# Reshaping a nanobody interface for ATP synthase subunit delta

The target was ATP synthase subunit delta from the FCB group: MNINKIGVRYAKALIALSVEKNIEDKVITDIRLINGLMHEEHRMEDFFKNPTVKMSDKIKFFQSVFQNNIDELTMKFLVMVINKGRELFLKDIFRNTIDFYRELKKIKEVTLITTNDIDSEIKENIINLMKNYFSKNYTIDIHHKVDEEQIGGFLLEVDNKQLDMTVKYQIETIKRDLINTTFQVKL

The starting nanobody, numbered sequentially along its chain, was: EVQLQASGGGLVQPGGSLRLSCAASGITISNFIMSWYRQAPGKQREVVATIFRRGTTIYQDSVEGRFTISRDMAKNTVYLQMNSLKPEDTAVYFCNAFNPRYPSYNYWGQGTQVTVSS

Co-folded model of the target and the binder:
Amino acid sequence: MNINKIGVRYAKALIALSVEKNIEDKVITDIRLINGLMHEEHRMEDFFKNPTVKMSDKIKFFQSVFQNNIDELTMKFLVMVINKGRELFLKDIFRNTIDFYRELKKIKEVTLITTNDIDSEIKENIINLMKNYFSKNYTIDIHHKVDEEQIGGFLLEVDNKQLDMTVKYQIETIKRDLINTTFQVKL
Amino acid sequence: EVQLQASGGGLVQPGGSLRLSCAASGITISNFIMSWYRQAPGKQREVVATIFRRGTTIYQDSVEGRFTISRDMAKNTVYLQMNSLKPEDTAVYFCNAFNPRYPSYNYWGQGTQVTVSS
């Protein structure tokens, strides 16, 4: 992918910010809605291409149509693209955003933090738990760190986020089987 | 007066199915882009499925292959067939109708609760 393309640059910025705020799934559904509308309504492309249409009118259009239907971040991004005079690249920006989102979701990073080294059997059990949880098209990328000050002796994070309650239950089962090890699930 | 009346929610076990209905009055749904949204407690409302005026459909990634949006023009009703339900599908589901040519024509139903309990 060409780094210097406007569509790539804007898509990377949107994905990075949405991941930082933990709303990338919401933002991508917004992008699919807006992109779908632009595809179905050919007059929208003509509206944005028309040099007599003011920038403020293009912004008002998106606000009027989508303000109550999309996330605030998604709206701010659209407004920013228009303010930079880049609205003609919106379809390319959306395509690249969807592509980056798909790539992001194929790889799950798992961080295991323990107070001491763990034997290979325990590590393998955690890997198998993650593979079962994320099965299908995902690659599990596991990083083990030892932190002697780790309270509870055991912490598991996925994509720098806490796991959902289903995985927490399975972790509690492994915790029980470990015997003598104290650990916590980070919340 | 425009009304979007959503129904068909309820309590269901994981793996179960529900069919939501959105009966519209005061508008003709073929003139609108129809969507289902959902909002879980403490979370933002998000679009789940959309059917465009020409019949093209789009879905949130987490529901694609499990949910199907459809419409019956004779009954002026939009449906969401929800299969293989998961606890994370628990939310209030809202029907939305909007017309991109006339942005003031953006209407919301009151919602119907879907609860998927383990």

Every structure and verdict here reflects how a computational model saw the interface, and none was measured in a lab.

## The binder's CDR2 and its neighbors

The first variant, F52A/Y59H/R101H, was far inferior by the score to the starting design, which served as the reference. In the binder's CDR2 loop, Phe52 had rested against Gly36, Leu37 and Glu40 of a target helix, while Tyr59 had grazed target Arg32. Arg101, in CDR3, had sat near the like charge of target Arg43. The variant could not be placed reliably on the target. Glycine leaves room on a helix for a broad ring, so shrinking Phe52 to alanine may have left a gap.

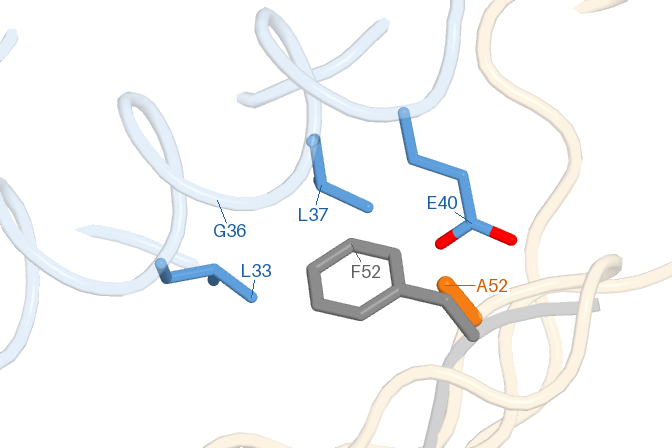
F52A beside target Leu33, Gly36, Leu37 and Glu40, with the old side chain in gray, the new one in orange and target residues in blue. These views use one predicted model apiece and draw its polar contacts as dashes; the text counts only contacts that most of the models share.

T50M/F52L was expected to hurt badly. Thr50 of CDR2 had leaned on target Leu33, next to the Phe52 site, and no dependable binding mode emerged after the change. Both new side chains were hydrophobic, which suggested that this patch needed a particular shape as well as a greasy surface.

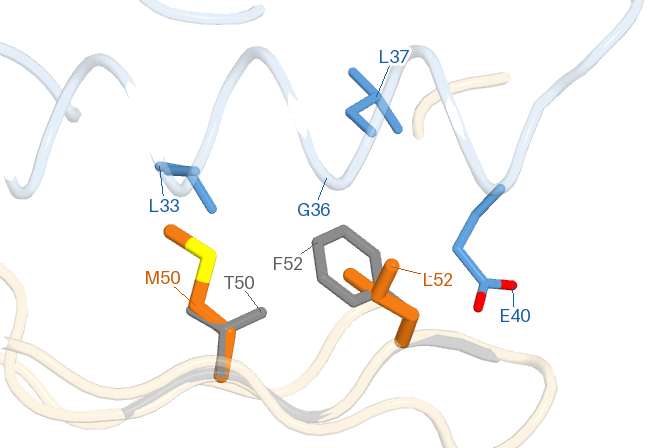
F52L and T50M, laid onto the reference pose, with target Leu33, Gly36, Leu37 and Glu40.

F52I/T57A also scored far below the reference, and its position on the target was uncertain. Binder Thr57 had made no lasting contact, so the likelier cause was replacing the flat ring at 52 with a branched side chain, although Ala57 could have altered the loop.

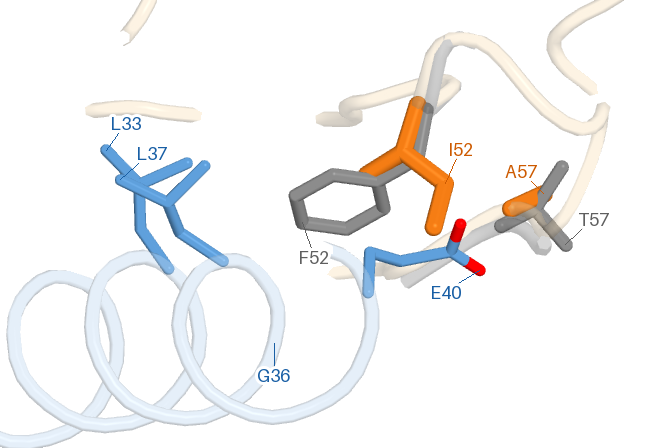
F52I and T57A, overlaid on the reference pose, near target Leu33, Gly36, Leu37 and Glu40.

With I58E/Y59W/N96Y, the expected harm was large. Ile58 of CDR2 had lain against target Arg32 and Leu33, and Asn96 of CDR3 had hydrogen-bonded to Asn69 in a target loop. Glutamate might have paired with Arg32, but it also brought charge toward a leucine, while the other substitutions added bulk. The modelled complex was too uncertain to separate these effects.

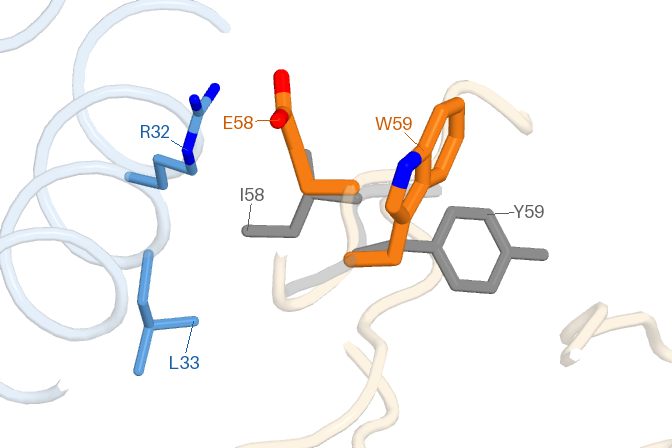
I58E and Y59W beside target Arg32 and Leu33.

F52I/I58V/F98L proved greatly inferior by the score. It trimmed hydrophobic side chains in both loops, including Phe98 of CDR3, which had covered target Val65. The binder no longer settled into a clear orientation, perhaps because the smaller residues filled the interface less well.

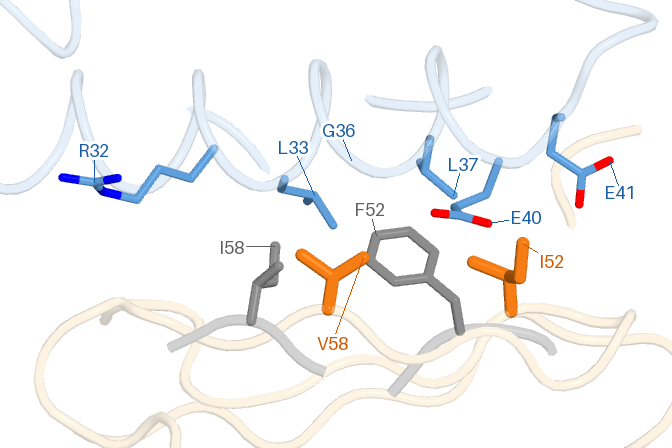
F52I and I58V with target Arg32, Leu33, Gly36, Leu37, Glu40 and Glu41.

I58D/F98T/N106H was likewise expected to hurt severely. It made the binder's hydrophobic positions 58 and 98 more polar and replaced Asn106, another CDR3 hydrogen-bond partner of target Asn69. Any of these could have explained why no trustworthy arrangement was found.

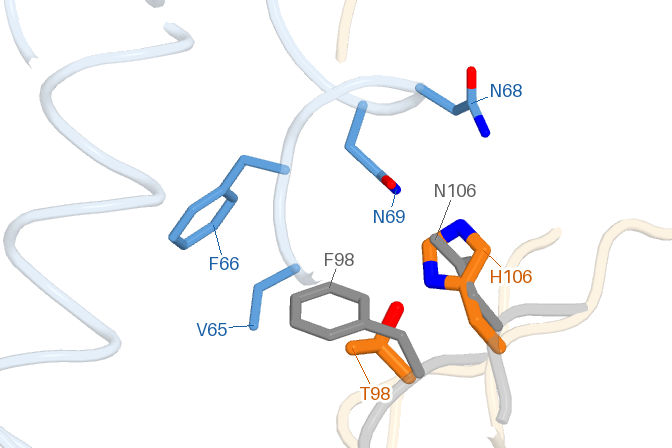
N106H and F98T, laid onto the reference pose, with target Val65, Phe66, Asn68 and Asn69.

F52N/T56N fell far short of the reference by the score. Binder Thr56 had hydrogen-bonded to target Glu40, which Phe52 also touched. Asparagine can donate such a bond but offers little of a phenyl ring's nonpolar surface, a plausible reason that the fit remained unresolved.

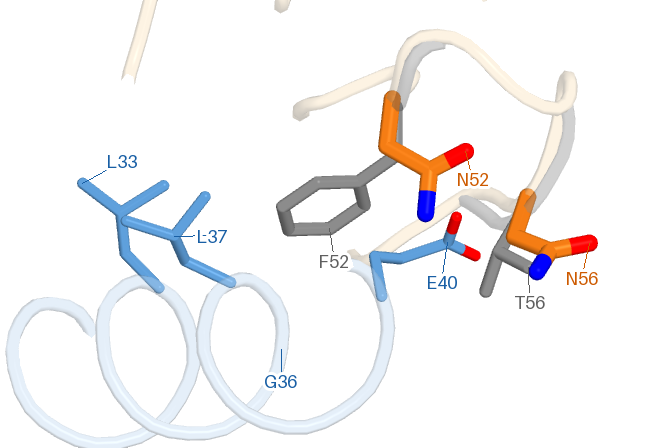
F52N and T56N, superimposed on the reference pose, by target Leu33, Gly36, Leu37 and Glu40.

I33L/R54G was expected to do substantial harm. The binder's Ile33, in CDR1, had only brushed target Leu37, and Arg54, in CDR2, had lain against target Glu40. Glycine removed a positive charge near that acid and may have loosened the loop, though without a credible model of the complex this was only a guess.

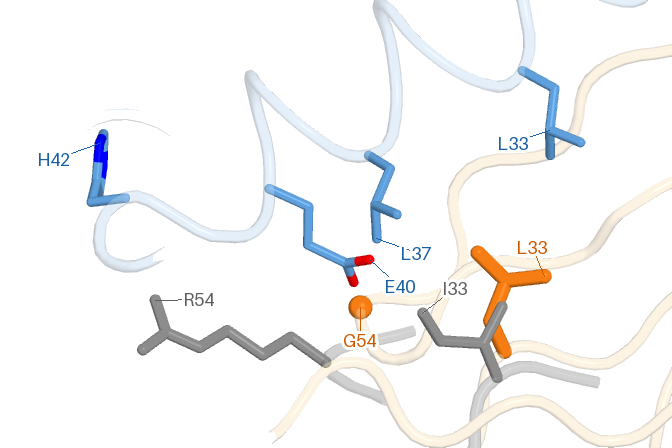
Binder substitutions I33L and R54G with target Leu33, Leu37, Glu40 and His42.

R53K/I58Q was inferior by the score, though less drastically. Arg53 of CDR2 had formed a salt bridge with target Glu41. Lysine kept the charge with different reach and geometry, while glutamine put a polar group where Ile58 had met target Arg32 and Leu33. The new contacts could not be read reliably, and the starting design remained the reference.

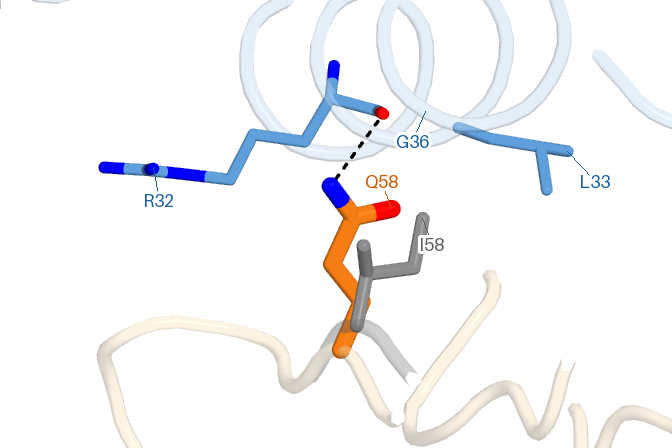
I58Q beside target Arg32, Leu33 and Gly36.

## CDR3 and the surface around target Leu37

I33V/P100I/Y105L was expected to help, and it became the new reference. Pro100 of CDR3 had touched target Leu37 and Glu41. Ile100 kept both contacts and reached Phe61 and Val65 on another target helix. Binder Val33 still only brushed Leu37, and position 105 of CDR3 made no steady contact before or after.

Elsewhere, binder Phe98 gained contact with target Leu37 and binder Thr56 nestled against Glu40, while Ile58 drew away from target Leu33. Fuller hydrophobic packing by Ile100 was the natural explanation, but the substitutions were never tested apart.

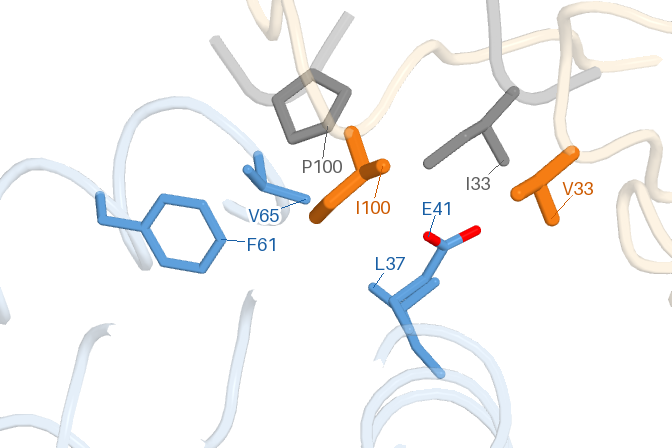
P100I and I33V with target Leu37, Glu41, Phe61 and Val65.

## The edges near target Arg32 and Arg43

Made from that new reference, T56K/I58H/R101G was inferior by the score. Binder Lys56 still lay against target Glu40 but, despite its opposite charge, lost threonine's hydrogen bond. His58 only skimmed target Arg32 and Gly36, whereas isoleucine had pressed against Arg32. Gly101 removed the like charge near target Arg43, but any benefit was apparently outweighed.

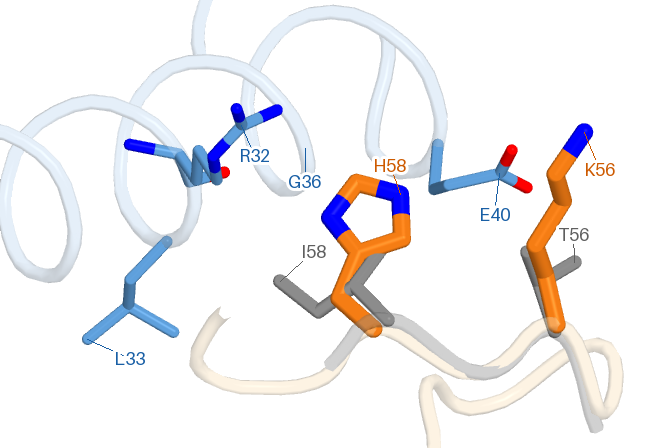
I58H and T56K near target Arg32, Leu33, Gly36 and Glu40.

Y59D/R101Q was far superior by the score, and both substitutions were carried forward into the reference. Where Tyr59 had merely grazed target Arg32, Asp59 hydrogen-bonded to it through the binder's backbone and also bonded to His143 on a target strand. This came at the possible cost of sitting near the negative charge of target Asp141. Gln101 made no persistent contact, ending the close approach of positive charges at target Arg43.

The binder's framework residue Gln60 also gained a hydrogen bond to the backbone of target Thr29 and a contact with Arg32. Meanwhile, binder Tyr37 and Ile58 lost their packing against target Asn69 and Arg32, respectively. The new polar network and the relief of repulsion could both have contributed.

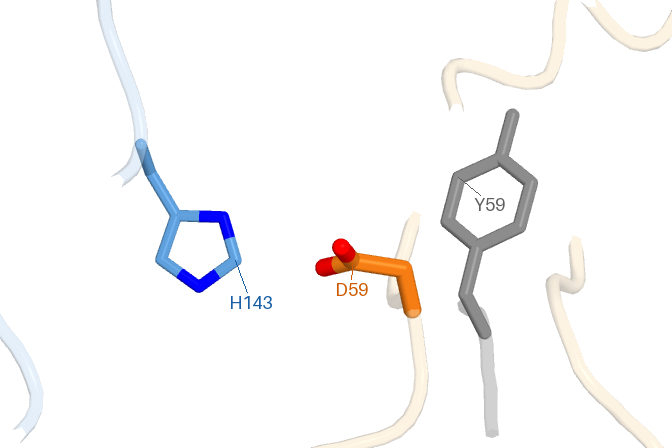
Y59D shown with target His143.

R53K/D59Y was expected to hurt greatly against this updated reference. Restoring Tyr59 removed the hydrogen bonds to target Arg32 and His143, along with the contacts that binder Gln60 had just gained. Lys53 scarcely reached target Glu41, so the salt bridge went too. Gln101 was still present, which suggested that Asp59, Arg53 or both mattered in their own right.

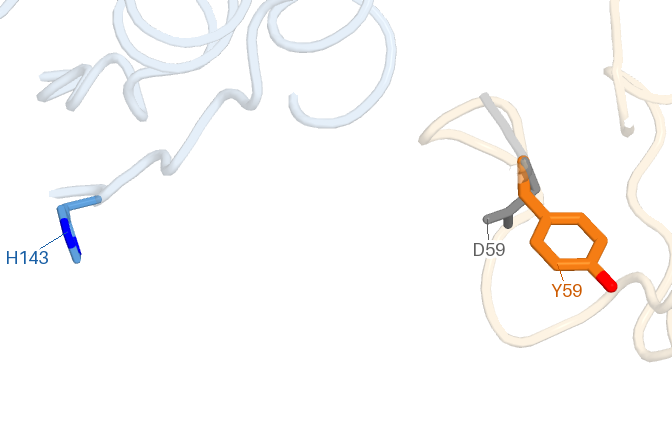
D59Y shown with target His143.

R54I/I58Q/D59L came out inferior by the score. Binder Leu59 kept the backbone hydrogen bond to target Arg32 but lost the bond to His143. Gln58 added a bond to the backbone of Arg32, and position 54 stayed in only faint contact with target Glu40.

Packing shifted in both directions. Binder Tyr37, Val47 and Asp61 gained it with target Asn69, Leu33 and Arg32, respectively, while Thr50, Thr56 and Gln60 lost it with target Leu33, Glu40 and Arg32. The result fitted a role for the His143 bond, although so many shifts prevented a firm assignment.

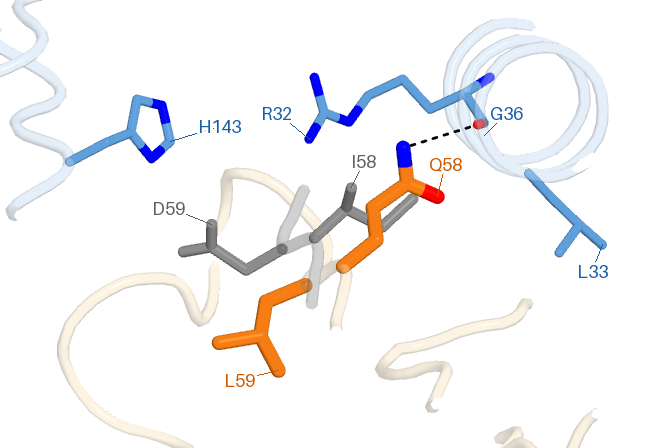
D59L and I58Q with target Arg32, Leu33, Gly36 and His143.

## The center shared by CDR2 and CDR3

T50W/F52H/I100Y was far inferior by the score. In the reference, binder Thr50 met target Leu33, Phe52 covered the Gly36 patch, and Ile100 sat among target Leu37, Glu41, Met44 and Phe61. The variant yielded no convincing placement. Large rings at 50 and 100 may have crowded the interface, while histidine offered a smaller, more polar face at 52.

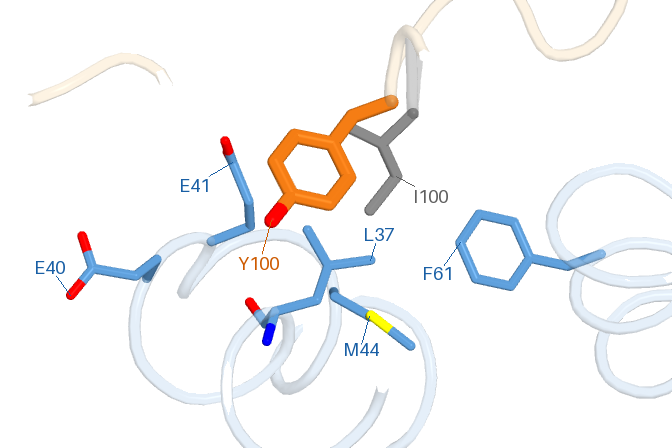
I100Y, laid onto the reference pose, among target Leu37, Glu40, Glu41, Met44 and Phe61.

## The interface as a whole

The best design overall carried I33V/Y59D/P100I/R101Q/Y105L and was far superior to the start by the score. Its sequence was: EVQLQASGGGLVQPGGSLRLSCAASGITISNFVMSWYRQAPGKQREVVATIFRRGTTIDQDSVEGRFTISRDMAKNTVYLQMNSLKPEDTAVYFCNAFNIQYPSLNYWGQGTQVTVSS

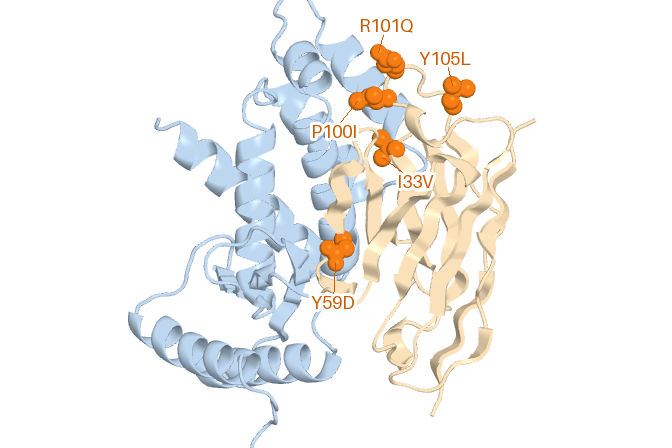
The whole final complex, with the target in pale blue, the binder in pale orange and side chains that differ from the start as orange spheres.

The predictions favored a closely fitted, largely hydrophobic center. The binder placed Phe52 over target Gly36 and Leu37, a small Thr50 against Leu33, Phe98 across Leu37 and Val65, and an aliphatic Ile100 toward Met44 and Phe61. Every variant that replaced Phe52 fared far worse, though each carried other substitutions too.

Around that center, they favored well-matched polar side chains: binder Arg53 for target Glu41, Thr56 for Glu40, Asp59 for His143, and Gln60 for Thr29 and Arg32. The binder's Tyr37, Asn96 and Asn106 all hydrogen-bonded to target Asn69, and a neutral Gln101 avoided placing a positive charge by target Arg43.

Because substitutions always came in groups, the lesson at any single position remained an inference. On that evidence, the predictions argued against removing the phenyl rings at binder positions 52 and 98, adding bulk at 50, putting a large ring at 100, or giving up the salt bridge and hydrogen bonds at 53, 56 and 59.